An arginine is the most distinctive residue of the site studied here: a long, positively charged side chain on the surface of an antibiotic biosynthesis monooxygenase from unclassified Streptomyces, met by both chains of an antibody Fv. The structures and the binding outcomes below were all computed; nothing was measured.

Target sequence: MSDDGTYWSSASWQVTEGKADEFIARWTDFLNWTNETTDGVLSGRLVRDAGDPHHFLSFGSWRDADAIDAWRADPQFAVHFGACRAVCEDVRAASYEVVVSG

Starting binder, heavy chain then light chain: VH: QVQLQQSGTELKKPGASVKISCKATGYISPFDGMEWIKQRPGHGLEWIGEIFPKKGMTNYNENFKGKATFTANTSSNTVYMQLSSLTSEDSAVYYCARHDKITDKRYWGQGTLVTVSA VL: DIVMTQSQKFMSTSVGDRVSVTCKASQNIEDLLAWYQEKPGQSPKTLIYSASKRFSGVPDRFTGSASGTDFTLTITNVQSEDLAEYFCQQQAKYPFTFGGGTKLEIK

Residues were numbered sequentially along each chain as shown, not by an antibody scheme. The arginine is target Arg85. In the starting model, heavy Asp104 formed a salt bridge with it, and the backbones of heavy Lys101 and Ile102 hydrogen-bonded to it. Heavy Ile102 also packed against target Phe81, Val91 and Ala93. The second heavy-chain loop covered target Asp66, Asp69, Ala70, Ala73 and Pro75, while the light chain reached target Arg26, Pro75, Ala78, Val79, Ala86 and Cys88.

### Candidate 1: light A92V

The predicted binding call for light A92V against the target was a loss, and the best design so far was kept. Light Ala92, in the third light-chain loop, had made only slight contact with target Val79. With valine there, the model no longer gave a trustworthy placement of the binder. Valine is larger than alanine, so a shortage of room is a plausible inference.

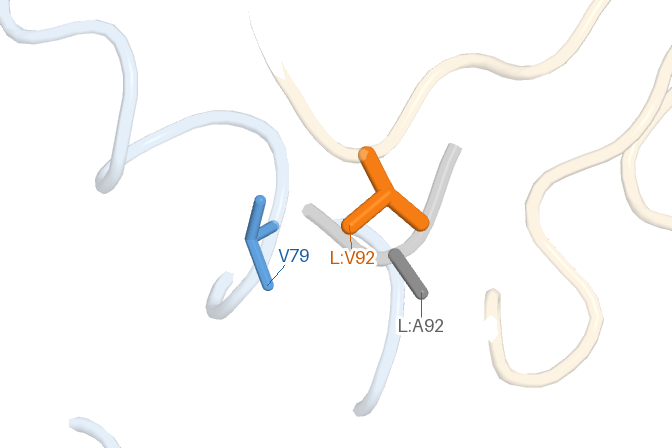
Close-up of light A92V, old side chain gray and new one orange, with target Val79 in blue. These views use one predicted model apiece and draw its polar contacts as dashes; only those that persist from model to model count as bonds in the text.

### Candidate 2: heavy P30I

If heavy P30I was introduced into the binder, binding to the target was predicted to stay about the same. The swap was not carried forward. Heavy Pro30, in the first heavy-chain loop, had touched target Arg72 only lightly, and Ile30 held no lasting contact. Elsewhere, heavy Lys54 gained a salt bridge with target Asp69, but this brought no predicted benefit overall. The position seemed to matter little in this form of the binder.

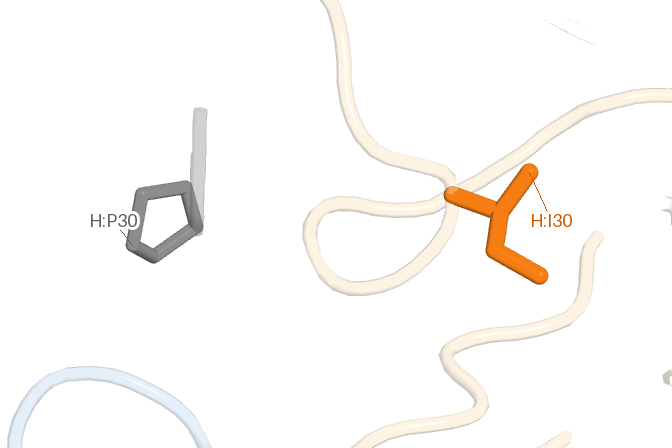
Close-up of heavy P30I, with the old binder laid onto the new pose and no target residue close enough to be drawn.

### Candidate 3: heavy F52W with light L32R

Within the binder, heavy F52W and light L32R together were predicted to decrease affinity for the target greatly, so neither was kept. Heavy Phe52, in the second heavy-chain loop, had packed on target Ala73. Light Leu32, in the first light-chain loop, had lightly touched Val79, Gly82, Ala83 and Ala86. The model found no dependable interface for the pair. Arginine would bring a positive charge to a largely nonpolar patch that also lies near target Arg85, a possible reason for the loss, though the two swaps could not be separated.

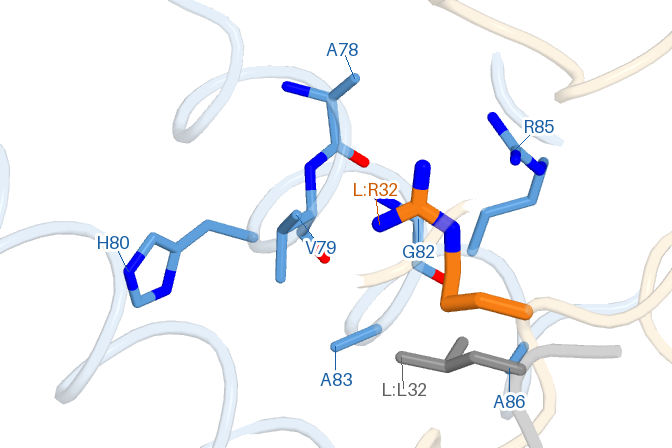
Close-up of light L32R, laid onto the earlier design's pose, near target Val79, Gly82, Ala83, Arg85 and Ala86.

### Candidate 4: heavy T103L with heavy D104E

The predicted binding call for heavy T103L and D104E against the target was no change, and the best design so far stayed in place. Both residues sit in the third heavy-chain loop. Asp104 had packed on target Arg85 and formed a salt bridge with it; Glu104 did the same. Leu103 kept the slight contact with Arg85 that Thr103 had made and added a slight one with Val91. Light Lys53 also came to pack on target Ala86. Glutamate carries the same negative charge as aspartate, which probably explains why the ion pair survived.

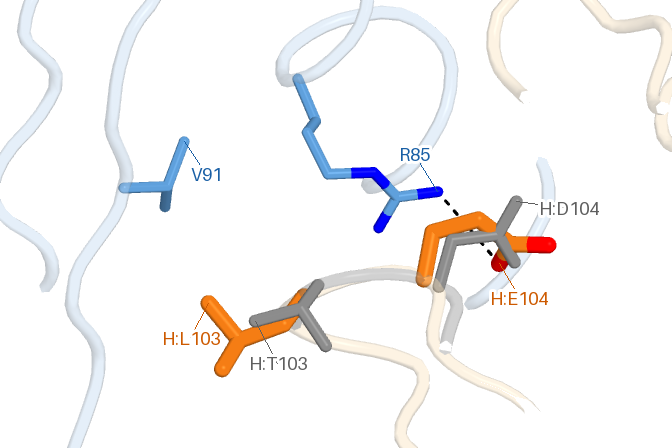
Close-up of heavy D104E and T103L beside target Arg85 and Val91.

### Candidate 5: light Y94V

If light Y94V was introduced into the binder, binding to the target was predicted to improve, and this candidate became the best design so far. Light Tyr94, in the third light-chain loop, had packed on target Pro75, and Val94 still did. Light Leu32 now packed firmly on target Gly82, and light Lys53 packed on Ala86. The smaller nonpolar side chain may have let the light chain sit closer, an inference supported by those two added contacts.

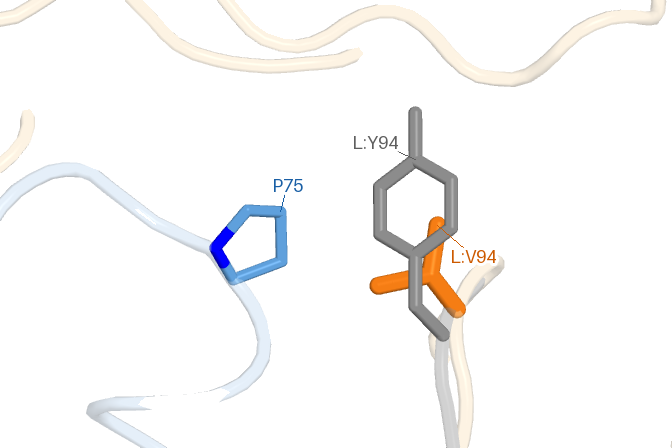
Close-up of light Y94V against target Pro75.

### Candidate 6: heavy F52L with light L32W

Within the binder, heavy F52L and light L32W together were predicted to decrease affinity for the target greatly, and both were dropped. Heavy Phe52 had packed on target Ala73, and light Leu32 on Gly82. With Leu52 and Trp32, neither contact could be placed with any confidence. Tryptophan is much bulkier than leucine and may have been too large beside Gly82, but the loss of the phenylalanine ring could equally have contributed.

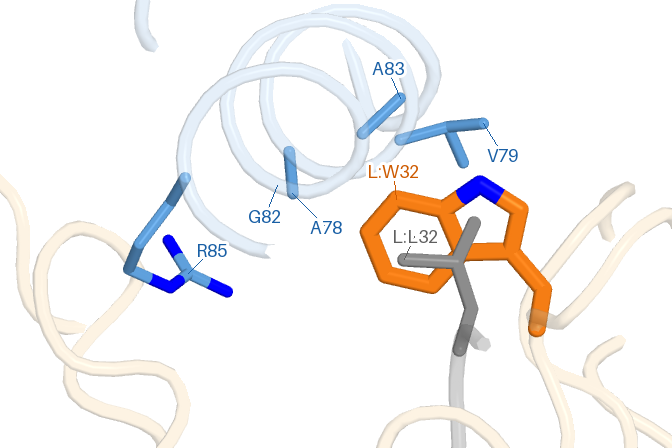
Close-up of light L32W near target Val79, Gly82, Ala83 and Arg85.

### Candidate 7: light L32K with light Y49N

The predicted binding call for light L32K and Y49N against the target was a large loss, and the best design so far was unchanged. Light Leu32 had packed on target Gly82, while light Tyr49, a framework residue, had brushed Arg85. The model offered no reliable pose with Lys32 and Asn49. Lysine placed a positive charge near target Arg85, and asparagine removed an aromatic ring; either could have done the harm.

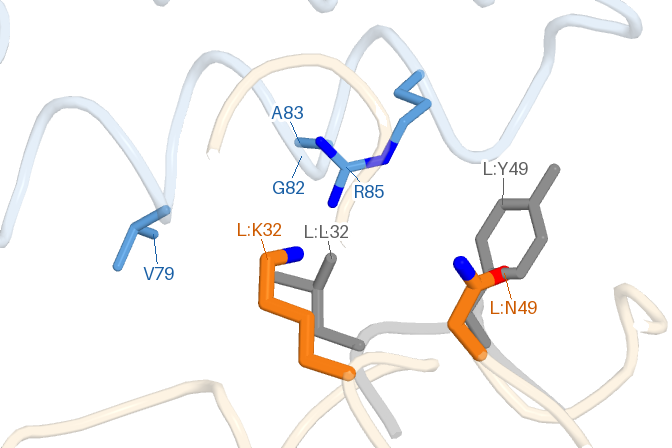
Close-up of light L32K and Y49N near target Val79, Gly82, Ala83 and Arg85.

### Candidate 8: heavy I102S

If heavy I102S was introduced into the binder, binding to the target was predicted to weaken greatly, and the swap was rejected. Heavy Ile102, in the third heavy-chain loop, had packed on target Phe81 and Ala93, with its backbone hydrogen-bonded to Arg85. No settled interface remained with Ser102. Because this was a single swap, the predicted loss belonged to this position. Serine is small and polar, so it probably could not replace isoleucine's nonpolar packing.

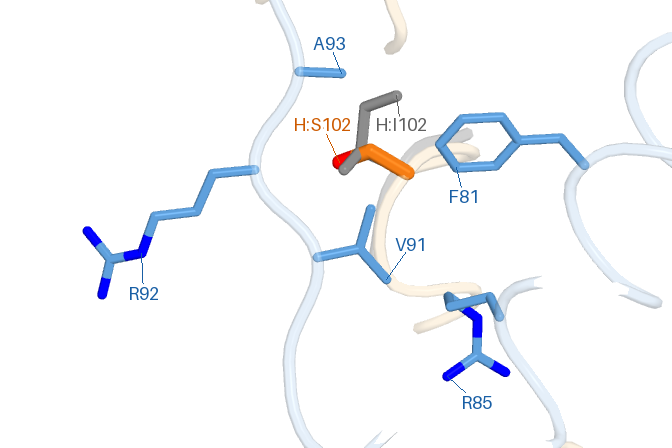
Close-up of heavy I102S near target Phe81, Arg85, Val91 and Ala93.

### Candidate 9: heavy K55H with light D31E

Within the binder, heavy K55H and light D31E together were predicted to increase affinity for the target, and both were carried forward. Heavy Lys55, in the second heavy-chain loop, had formed a salt bridge with target Asp66 and packed on Asp69; His55 kept only the packing. Light Asp31, in the first light-chain loop, had formed a salt bridge with target Arg26. Glu31 retained it and also packed on Ala86. The longer acidic side chain plausibly helped, but the two swaps were not tested apart.

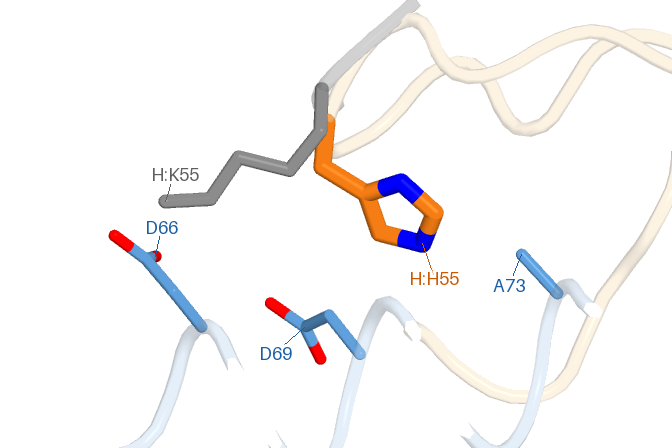
Close-up of heavy K55H near target Asp66, Asp69 and Ala73.

### Candidate 10: light A92V, in the newer background

The predicted binding call for light A92V against the target was a large loss, and the swap was not kept. Ala92 had lightly touched target Gln76 and Val79. This time Val92 was placed, and it packed on Val79. Light Lys53 also gained a hydrogen bond to the backbone of Arg85. However, light Tyr49 lost its packing on Arg85, and light Ser50 and Lys53 lost theirs on Ala86. The added bulk may have gained one contact at the expense of its neighbors.

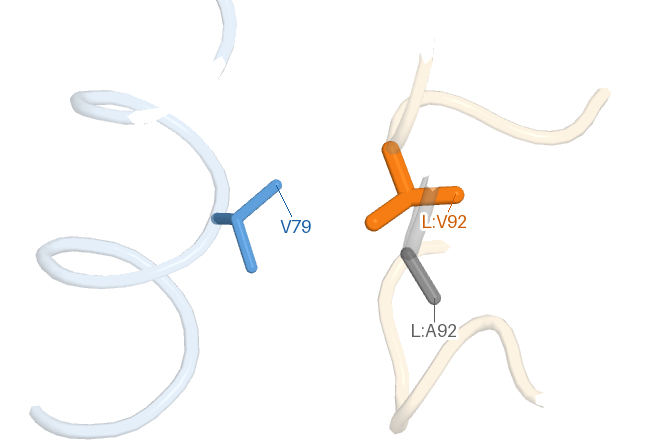
Close-up of light A92V in the newer background, with target Val79.

### Candidate 11: light E31S with light L32F

If light E31S and L32F were introduced into the binder, binding to the target was predicted to weaken greatly, and the best design so far stood. Light Glu31 had formed a salt bridge with target Arg26 and packed on Ala86; light Leu32 had packed on Gly82. Neither replacement had a dependable position in the model. Serine has no charge to offer Arg26, which may explain part of the loss, while phenylalanine's greater size may explain another part.

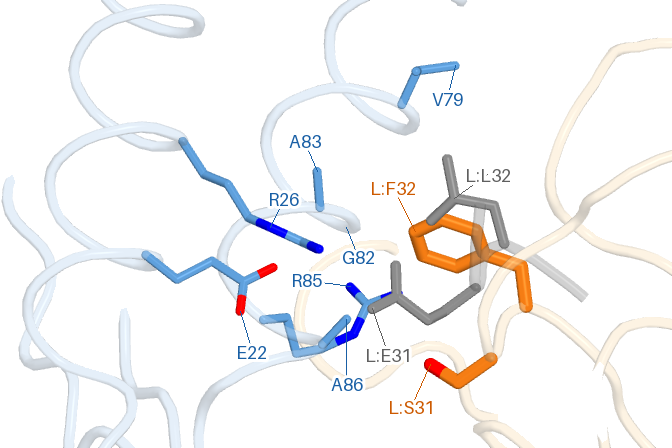
Close-up of light L32F and E31S near target Arg26, Gly82, Ala83, Arg85 and Ala86.

### Candidate 12: heavy K101F with light Y49Q

Within the binder, heavy K101F and light Y49Q together were predicted to decrease affinity for the target greatly, and neither was retained. Heavy Phe101 kept the backbone hydrogen bond to target Arg85 that Lys101 had made, and it newly packed on Phe77 and Ala78. Light Tyr49 had packed on Arg85, whereas Gln49 hardly met it. Heavy Ile102 also lost its backbone hydrogen bond to Arg85. The new aromatic packing evidently did not compensate for weaker contact around Arg85, though the share of each swap was unknown.

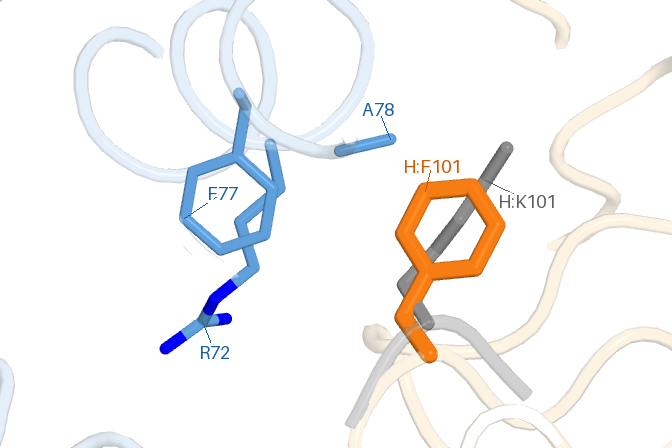
Close-up of heavy K101F near target Arg72, Phe77 and Ala78.

### Candidate 13: heavy M57R with light E30Y

The predicted binding call for heavy M57R and light E30Y against the target was a gain, and the pair entered the best design so far. Heavy Met57, in the second heavy-chain loop, had packed on target Asp69, Ala70 and Ala73. Arg57 kept the two alanines and formed a salt bridge with Asp66, as expected of a positive side chain near an acidic one. Light residue 30 had no lasting contact before or after. Heavy Ile102 gained packing on Phe77, while heavy Phe31 lost Ala93 and Ala94. The contacts pointed to Arg57, but no candidate tested it alone.

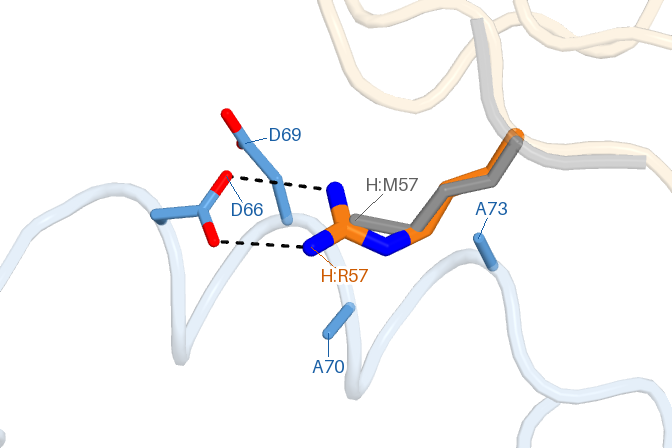
Close-up of heavy M57R near target Asp66, Asp69, Ala70 and Ala73.

### Candidate 14: heavy F31H

If heavy F31H was introduced into the binder, binding to the target was predicted to improve, and the swap was carried forward. Heavy Phe31, in the first heavy-chain loop, had packed on target Arg72, and His31 did too. Heavy Pro30 gained packing on Asp69. Histidine is smaller and more polar than phenylalanine, which may suit this charged edge, but the contacts explained the gain only in part.

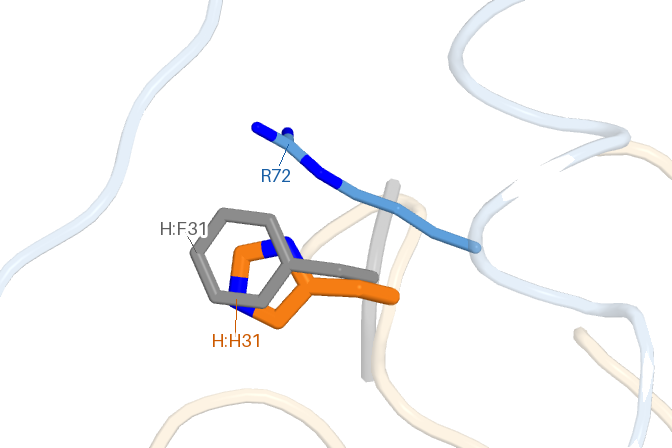
Close-up of heavy F31H against target Arg72.

### Candidate 15: light S50Q with light A92V

Within the binder, light S50Q and A92V together were predicted to decrease affinity for the target greatly, and the best design so far was left alone. Light Ser50, in the second light-chain loop, had packed on target Ala86. Gln50 instead packed on Arg85 and hydrogen-bonded to it and to the backbone of Gly82. Val92 packed on Val79, where Ala92 had made only slight contact. Heavy Pro30 lost Asp69, and light Lys53 lost Ala86. The new polar contacts did not offset whatever was lost, and Val92 may have contributed, as it also accompanied losses when tested alone.

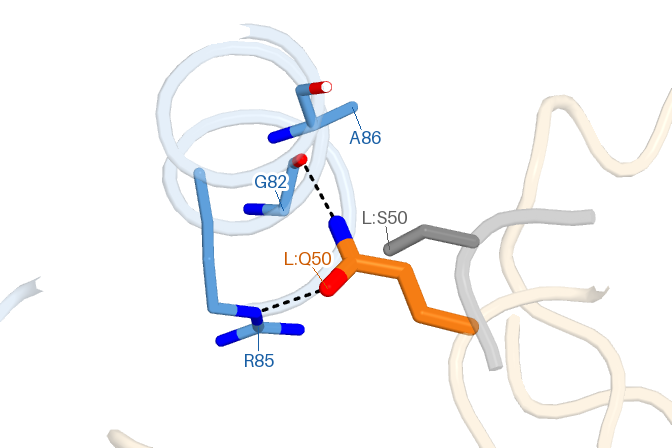
Close-up of light S50Q near target Gly82, Arg85 and Ala86.

### Final design

The best design overall was the one reached with heavy F31H. It carried heavy F31H, K55H and M57R and light E30Y, D31E and Y94V, and was predicted to bind far better than the start.

Final binder, heavy chain then light chain: VH: QVQLQQSGTELKKPGASVKISCKATGYISPHDGMEWIKQRPGHGLEWIGEIFPKHGRTNYNENFKGKATFTANTSSNTVYMQLSSLTSEDSAVYYCARHDKITDKRYWGQGTLVTVSA VL: DIVMTQSQKFMSTSVGDRVSVTCKASQNIYELLAWYQEKPGQSPKTLIYSASKRFSGVPDRFTGSASGTDFTLTITNVQSEDLAEYFCQQQAKVPFTFGGGTKLEIK

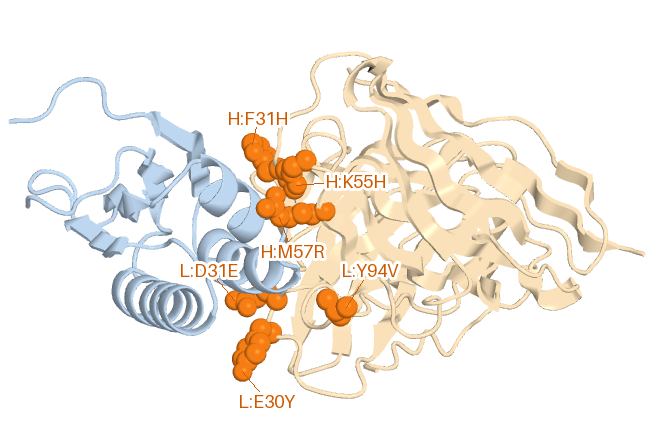
The whole final complex, with the target in pale blue, the binder in pale orange and the side chains that differ from the start as orange spheres.

### What this target wants from a binder

The predictions favored a nonpolar side chain at heavy 102, where isoleucine met target Phe77, Phe81 and Ala93; serine there was costly on its own. They also favored an acid at heavy 104 to pair with target Arg85, with aspartate and glutamate about equal in the one paired test. Near target Asp66, they favored a positive charge, supplied in the end by heavy Arg57, although that swap came with another.

On the light chain, the predictions favored an acid at position 31 for target Arg26, a compact nonpolar residue at 94 against Pro75, and a small alanine at 92. Valine at 92 lost every time, twice by itself. Leucine at 32 looked best left alone: arginine, lysine, tryptophan and phenylalanine all appeared in large predicted losses, though always beside another swap. The same caution applied to heavy Phe52 and light Tyr49, whose replacements failed only in pairs. Most broadly, the predictions advised against trading established packing around target Arg85 and Ala86 for new contacts nearby.